The site on this YokE-like PH domain-containing protein poses a problem of mixed chemistry. Its strands expose a phenylalanine-flanked patch with an isoleucine beside it, and the surrounding strands and loops carry both acidic and basic side chains. A binder has to cover the nonpolar surface while finding partners for the charges around it.

Target sequence: MAHPAKMLKELKELKPDASIEYWIFGIFHTSRSDKVDGFKGLLAASKETVIFKSGGSGEDSYIMEIPLKEVKDVQADLNGTVNMIINLIDGGYMEMSFISRGAPKEFLSFLKTHGENSQDELPTIENSKK

Starting binder, 72 residues: SKKERKAIVDTLAQIAYALFEKYEDYLSPRKVREIRRYLRILYLLKKSGGKNAIPQAIDALGKIIELIIEPN

Modelled complex:
Amino acid sequence: MAHPAKMLKELKELKPDASIEYWIFGIFHTSRSDKVDGFKGLLAASKETVIFKSGGSGEDSYIMEIPLKEVKDVQADLNGTVNMIINLIDGGYMEMSFISRGAPKEFLSFLKTHGENSQDELPTIENSKK
Amino acid sequence: SKKERKAIVDTLAQIAYALFEKYEDYLSPRKVREIRRYLRILYLLKKSGGKNAIPQAIDALGKIIELIIEPN
Repeated sequence: MAHPAKMLKELKELKPDASIEYWIFGIFHTSRSDKVDGFKGLLAASKETVIFKSGGSGEDSYIMEIPLKEVKDVQADLNGTVNMIINLIDGGYMEMSFISRGAPKEFLSFLKTHGENSQDELPTIENSKK
Repeated sequence: SKKERKAIVDTLAQIAYALFEKYEDYLSPRKVREIRRYLRILYLLKKSGGKNAIPQAIDALGKIIELIIEPN
């Protein structure tokens, strides 16, 4: 059985410089890998990256790290079966479903604060001057 | 209504996940992978709430139960 506390310890050992703030535990799907078919694992966020680590070994072992700069937005349903979709700027996604452990409300709020990669502020005047 | 269908599918999905979590350690890797596929189906049906979502969710839950009780 995968245990979030053990998995978090393992993740910190693999990524000792990551300042993990919040995490969630559930079933993971992503556009970034065709071979990931719903691995159960931990999705952790720092101010710089989002990291998924599966709880399995062998064929079920998987780790993925995505810079927060690549996160476009986050959508969640916190009622009933808890789920979350993290959309990426390139049109890809990371998705957690059946979230059963961790801090999903805080994780969502954190990603919305630090994961929004918007360069759509009011346009700077681009004069024709040289 | 679509809202009512989503709520029913959500309940079926919660039941399916609870069964999976209870028995996961006793299942072969093949069964675990197959059950995760049916859990994905349940999740997508909950999101859609389509006219056939409830019977399809019942079928997916049934498949999960069959995998759990299947002799190894």

All structures here, and all gains, losses and ties, are computed rather than measured. The binder meets the target with its first two helices, while the third makes no steady contact. Each variant is compared with the parent sequence, meaning the best design up to that point. Replacements are always in the binder.

The first variant is A13->V/Q14->H/R40->S. In helix 1, A13 rests on target F98 and Q14 on target G80 and T81. In helix 2, R40 lies against target H29 and forms a salt bridge with target E95. Against the parent sequence, the predicted advantage goes to the parent by a wide margin. No reliable bound pose emerges. Serine cannot replace arginine's reach or charge, and valine may crowd F98, but their effects cannot be separated.

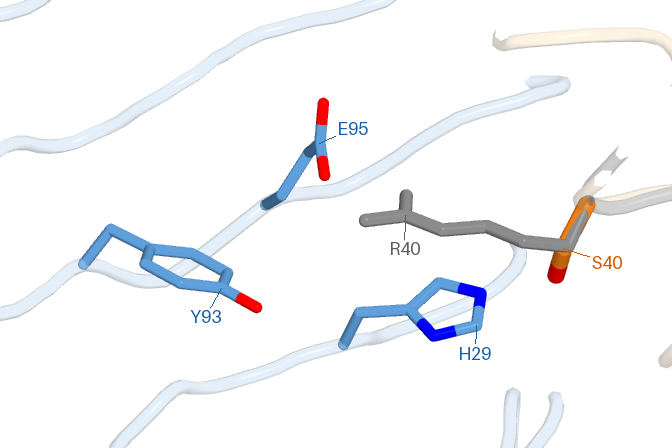
R40->S laid onto the earlier pose near target H29, Y93 and E95, with the old side chain gray, the new one orange and target residues blue. Dashes in these pictures mark polar contacts in a single prediction; a bond that most other predictions lack is treated as absent in the text.

E21->L/K47->H alters salt bridges on both helices: binder E21 pairs with target R101, and binder K47 with target E95. In this variant, predicted recognition of the target is far poorer than in the parent, and the model cannot place the binder with confidence. Leucine is uncharged and histidine mostly so, which suggests that lost charge pairing is the cost.

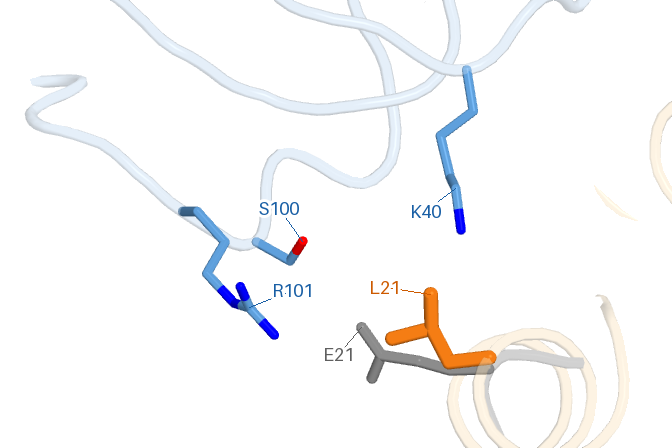
E21->L with target K40, S100 and R101.

In D10->N/L39->M/R40->E, binder D10 starts against the target's G80 and T81 loop, hydrogen bonding to the backbone and side chain of T81. Binder L39 touches target F98, and R40 pairs with target E95. Of the two sequences, the better predicted binder is the parent, by far. The variant has no dependable pose. A glutamate facing E95 would turn attraction into repulsion, though the other replacements may contribute.

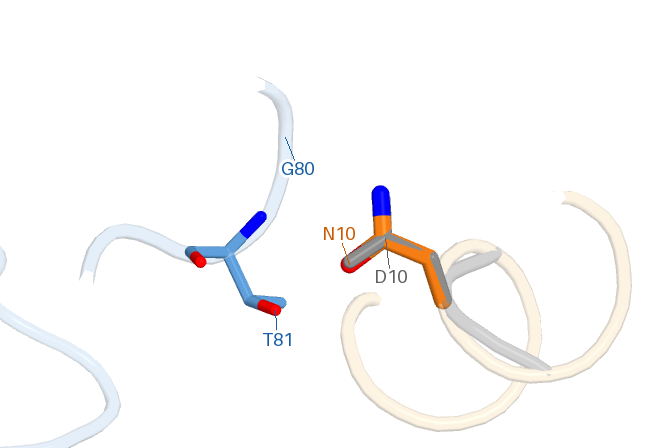
D10->N laid onto the earlier pose beside target G80 and T81.

E4->R/R36->K/D59->K involves one interface residue, binder R36 in helix 2, which hydrogen bonds to the backbone of target G38. Binder E4 in helix 1 and D59 in helix 3 have no steady target contact. The predicted binding call is a gain. K36 keeps the backbone bond, and the other two positions still make no lasting contact, so the contacts do not explain the result. This variant becomes the parent sequence.

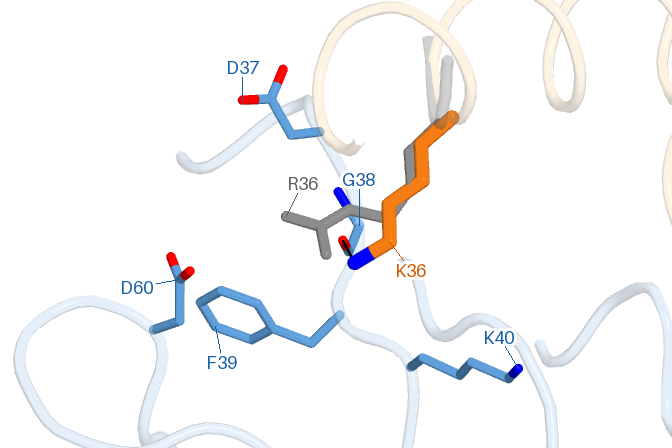
R36->K with target D37, G38, F39, K40 and D60.

A13->L/D25->E/R40->K changes the binder's alanine on target F98, its aspartate that touches target M1 and bonds to its backbone, and its arginine, which now hydrogen bonds to target H29 as well as pairing with E95. Introduced into this binder, the set is a large predicted setback, with no trustworthy pose. Both charges are preserved, so the cause may be leucine's bulk or lysine's inability to copy arginine's spread of hydrogen bonds.

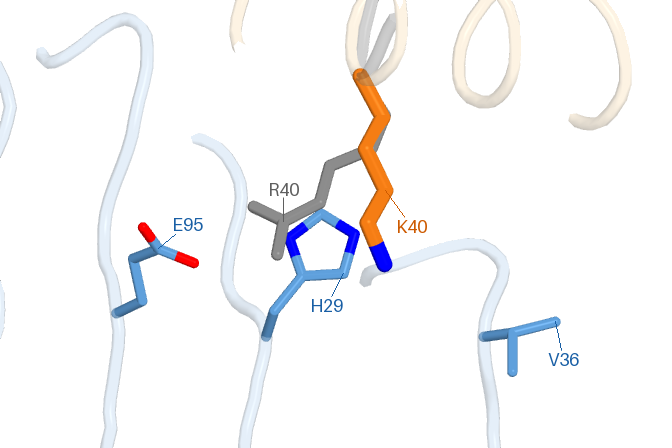
R40->K laid onto the earlier pose near target H29, V36 and E95.

In E24->P/R33->H/K47->V, binder E24 begins in a salt bridge with target K40 and binder K47 in one with target E95, while binder R33 has no steady partner. Compared with the parent, the computed advantage lies heavily with the parent, and the variant finds no settled position. Besides removing those charges, it puts proline into helix 1, where the missing backbone NH could disrupt the helix.

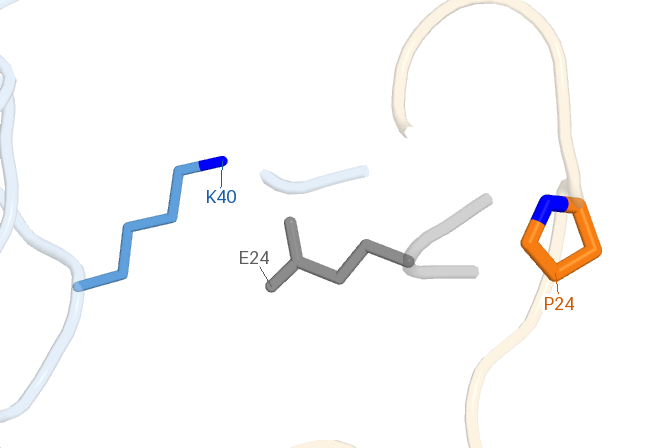
E24->P laid onto the earlier pose beside target K40.

L39->F/R40->Q replaces neighbors in helix 2, the leucine touching target F98 and the arginine engaging target H29 and E95. Modelled recognition of the target is much poorer than in the parent, and the complex is too uncertain to read. Glutamine can hydrogen bond but cannot form a salt bridge, and phenylalanine may not fit where leucine does.

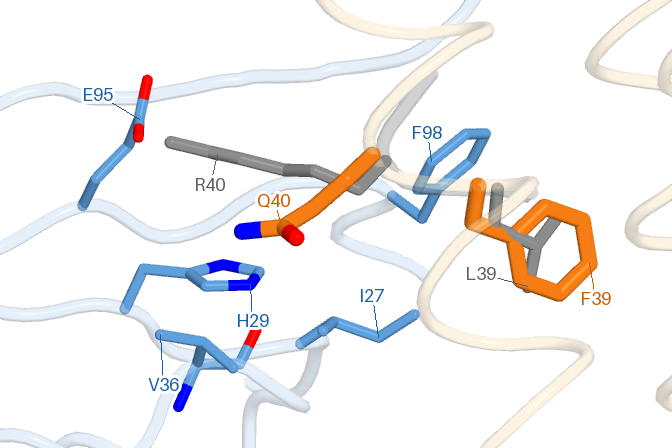
R40->Q and L39->F laid onto the earlier pose among target I27, H29, V36, E95 and F98.

E24->P/L39->I/K46->I changes the binder's partners for target K40 and F98, along with binder K46, which pairs with target D77 and hydrogen bonds to the backbone and side chain of target T81. Of parent and variant, the parent is expected to bind far better. No credible pose is found. Isoleucine can make none of the polar interactions of K46, and the proline is again a possible cause.

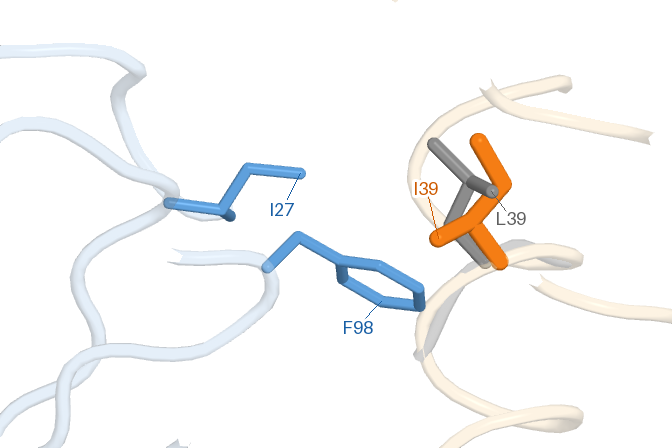
L39->I laid onto the earlier pose near target I27 and F98.

E21->D/D25->F acts on helix 1, where both residues touch target M1. Binder E21 also pairs with target R101, and D25 bonds to the M1 backbone. The computed call is a loss. The shorter D21 pairs with target K40 instead of R101, and F25 still touches M1 but without the hydrogen bond. Keeping a charge, it seems, does not guarantee keeping its partner.

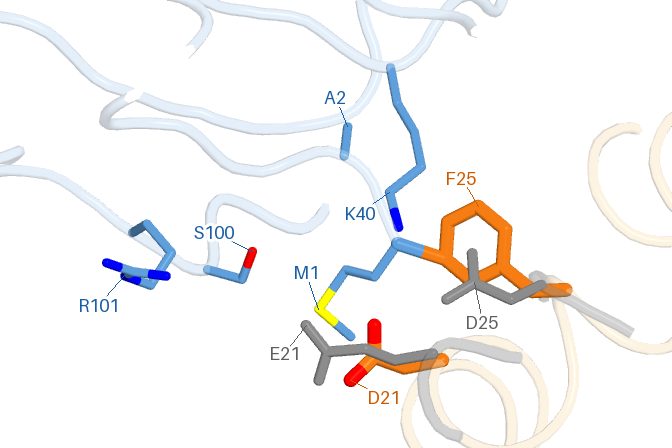
E21->D and D25->F with target M1, A2, K40, S100 and R101.

R40->E/K47->I replaces both binder residues that form salt bridges with target E95. In this binder, the pair is a severe predicted setback, leaving no reliable pose. E95 would lose its positive partners and gain a negative neighbor, a plausible reason for the result.

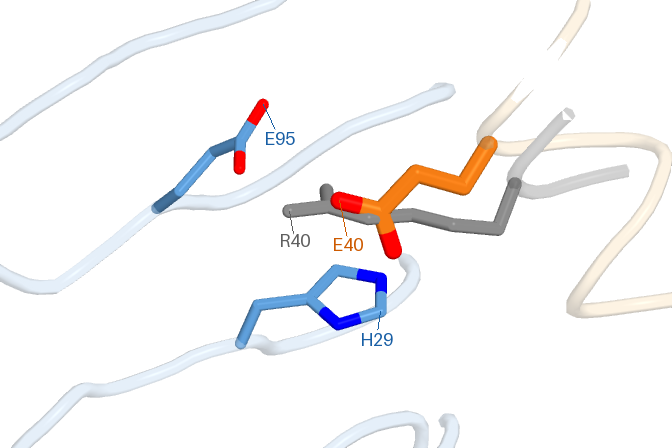
R40->E with target H29 and E95.

Y17->W/L39->M changes two binder residues that sit on target F98. Y17, in helix 1, also touches target S100 and hydrogen bonds to target K40. Against the parent, the predicted advantage is strongly the parent's. W17 contacts target I27, K40, F98 and S100 but loses the hydrogen bond, while M39 stays on F98. The patch remains covered, so the contacts hardly account for so large a loss; the new shapes may simply fit less well.

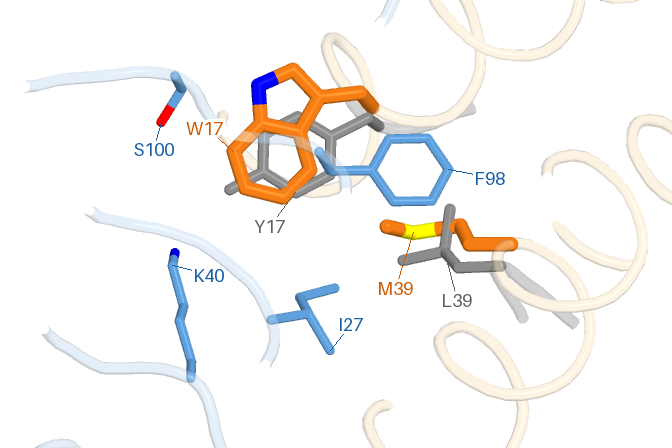
Y17->W and L39->M with target I27, K40, F98 and S100.

D10->S/L39->M/Y43->P alters the binder's contacts with target T81 and F98, and also Y43 in helix 2, which lies across target N83, E95, S97 and F98 and hydrogen bonds to E95. Predicted recognition is far poorer than in the parent, with no well-defined complex. Proline would remove a broad contact and could kink the helix, while serine may fall short of T81.

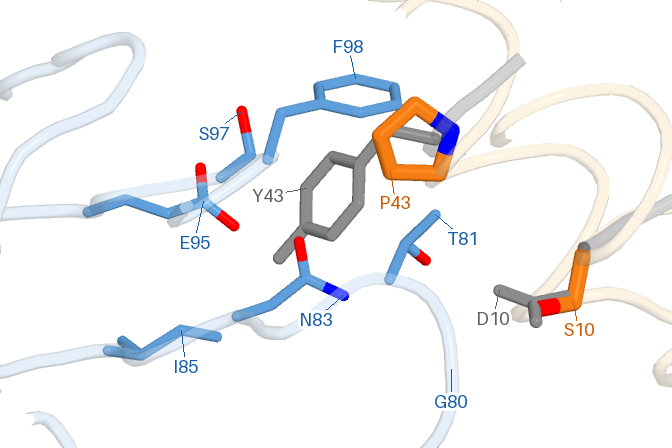
Y43->P and D10->S laid onto the earlier pose near target G80, T81, N83, I85, E95, S97 and F98.

K36->L/K59->D replaces the binder lysine bonded to the backbone of target G38 and restores the original aspartate in helix 3, away from the interface. Of the two sequences, the variant is the far better predicted binder. L36 gives up the hydrogen bond and settles against target I27 and D37. Elsewhere, binder Y17 shifts its hydrogen bond from target K40 to S100, binder E24 presses against target K40, and binder R33 reaches target E59. Position 59 still touches nothing steadily, so added nonpolar cover on I27 is the likeliest explanation, though it is not tested alone. This variant becomes the parent sequence.

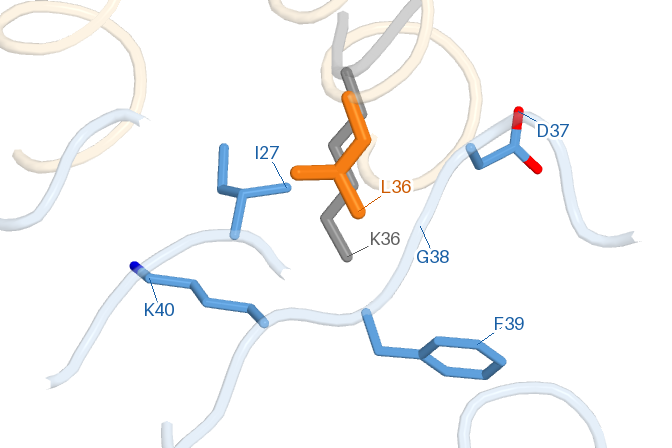
K36->L with target I27, D37, G38, F39 and K40.

In E21->L/D25->N/R33->Y, binder E21 starts paired with target R101 and D25 against target M1. Binder R33, in helix 2, now forms salt bridges with target E59 and D60. The predicted binding call is a large loss. L21 only grazes target K40, N25 only grazes M1, and Y33 has no steady partner. Binder R37 also loses its salt bridge to target D37. Charge pairing at the rim appears to matter, at least collectively.

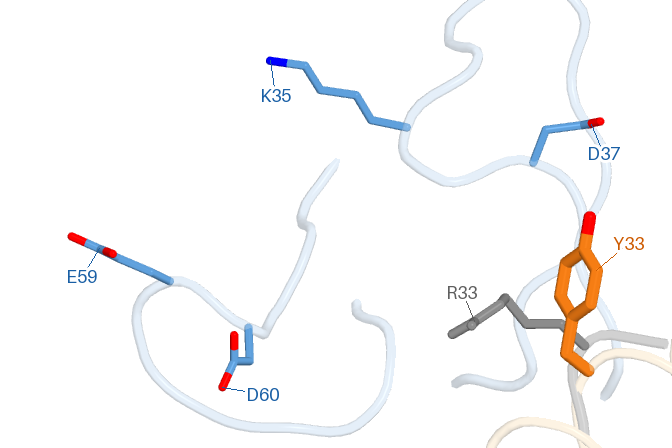
R33->Y with target K35, D37, E59 and D60.

Y17->N/E24->I/Y43->L replaces the binder tyrosine on target F98 and S100, the glutamate paired with target K40, and the tyrosine spanning target N83, E95, S97 and F98. Together they are a neutral change for predicted binding, and the parent is kept. N17 touches F98 and hydrogen bonds to target K40, I24 rests on target A2 and K40, and L43 keeps only F98. Binder E21 gains a salt bridge to target K40 and a backbone bond with A2, while binder R33 lets go of target E59. The new contacts probably offset the lost ones.

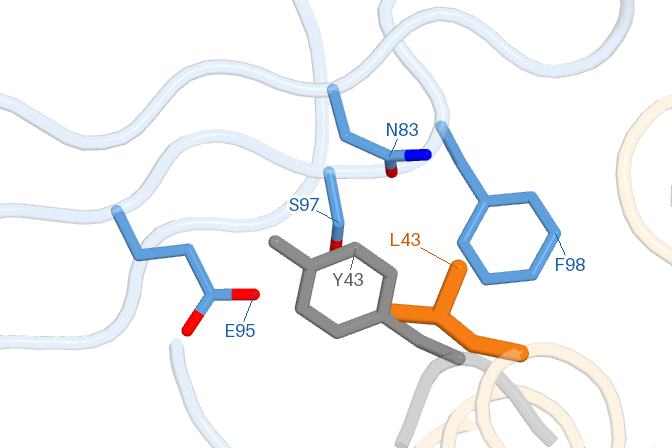
Y43->L with target N83, E95, S97 and F98.

E34->K/E66->G changes glutamates in helices 2 and 3, neither in steady contact with the target. Against the parent, the prediction is essentially a tie, and the parent stays. Neither new residue engages the target, which is presumably why even a charge reversal has so little effect.

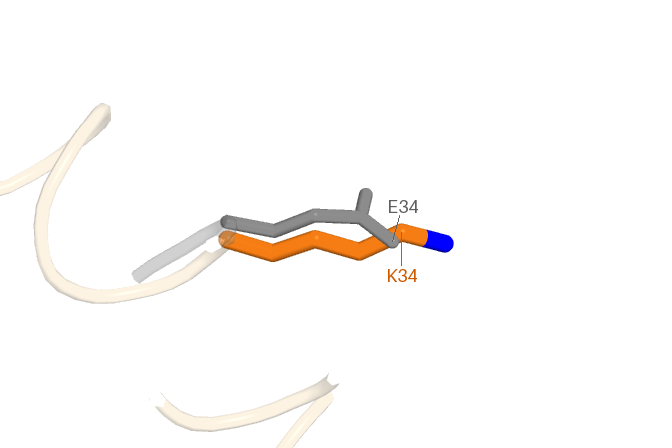
E34->K, with no target residue close enough to be drawn.

R37->E/L39->A/K47->S falls within helix 2. Binder R37 pairs with target D37, L39 now touches both target I27 and F98, and K47 only brushes target E95. Modelled recognition is much poorer than in the parent. E37 and S47 have no steady contacts, and A39 keeps F98 but misses I27. Binder E21 also switches from target R101 to K40. Thinner nonpolar cover and an acid placed near D37 could both contribute.

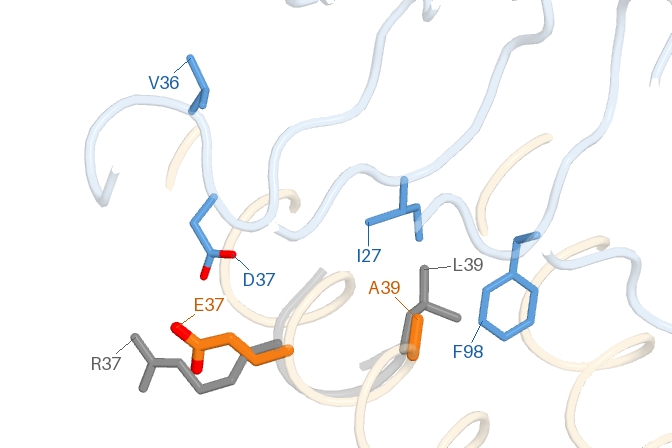
L39->A and R37->E with target I27, V36, D37 and F98.

E24->W/Y43->F changes the binder's glutamate paired with target K40 and its tyrosine bonded to target E95. Of the two, the parent is predicted to bind far better. W24 lies on target M1 and K40 without a salt bridge, and F43 keeps the tyrosine's packing without its hydrogen bond. Binder Q14 loses contact with target T81, and binder K46 its bond to the T81 backbone. The variant with I24 and L43 lacked the same polar groups and tied, so a shift caused by the bulky tryptophan is a more plausible reason.

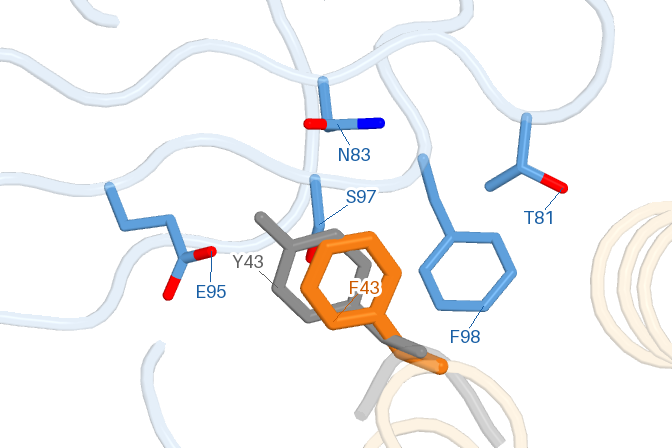
Y43->F with target T81, N83, E95, S97 and F98.

Y17->P/L36->N replaces the binder tyrosine on target F98 and S100 and the leucine on target I27 and D37. The computed call is a large loss, and no convincing pose remains. Asparagine was tolerated at position 17 in another combination, so helix disruption by proline is a likelier cause than the missing ring. N36 would also give I27 a polar neighbor.

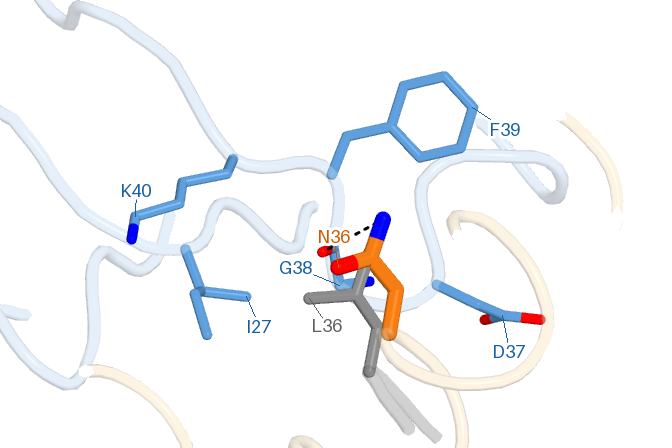
L36->N laid onto the earlier pose near target I27, D37, G38, F39 and K40.

The best design overall is the K36->L/K59->D variant, which differs from the start only by E4->R and R36->L. It has a confidently modelled interface and is predicted to bind far better than the starting binder.

Final sequence: SKKRRKAIVDTLAQIAYALFEKYEDYLSPRKVREILRYLRILYLLKKSGGKNAIPQAIDALGKIIELIIEPN

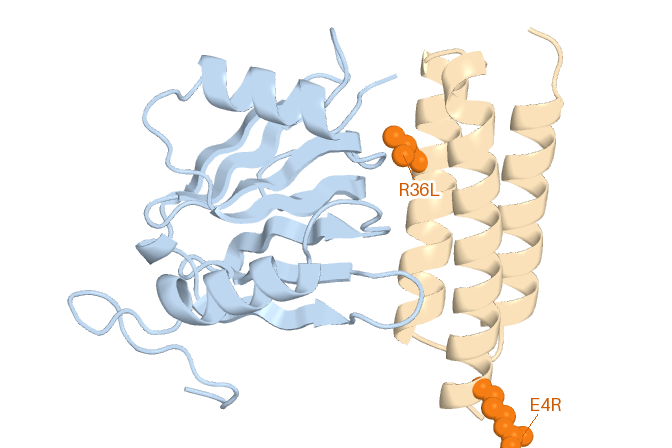
The whole final complex, with the target pale blue, the binder pale orange and the side chains that differ from the start as orange spheres.

For this target, the predictions favor a closely fitted nonpolar center. Binder L36 and L39 cover target I27, while A13, Y17, L39 and Y43 surround target F98. Every variant that enlarges A13 or replaces L39 fares much worse, although always alongside other replacements. The tyrosines are more negotiable, since smaller residues tie in one combination.

Around that center, the predictions favor complementary charges with enough reach. On the binder, that means R40 for target E95, K46 for target D77 and T81, R33 for target E59 and D60, R37 for target D37, and E21 for target R101. Binder D10 and Q14 hold the target's G80 and T81 loop. Binder E24 pairs with target K40, though isoleucine can stand in when other contacts rearrange. The changes to avoid, as far as these combined replacements show, are proline in the contacting helices, acids facing the target's acids, loss of R40, and extra bulk added on the assumption that more contact means a better fit.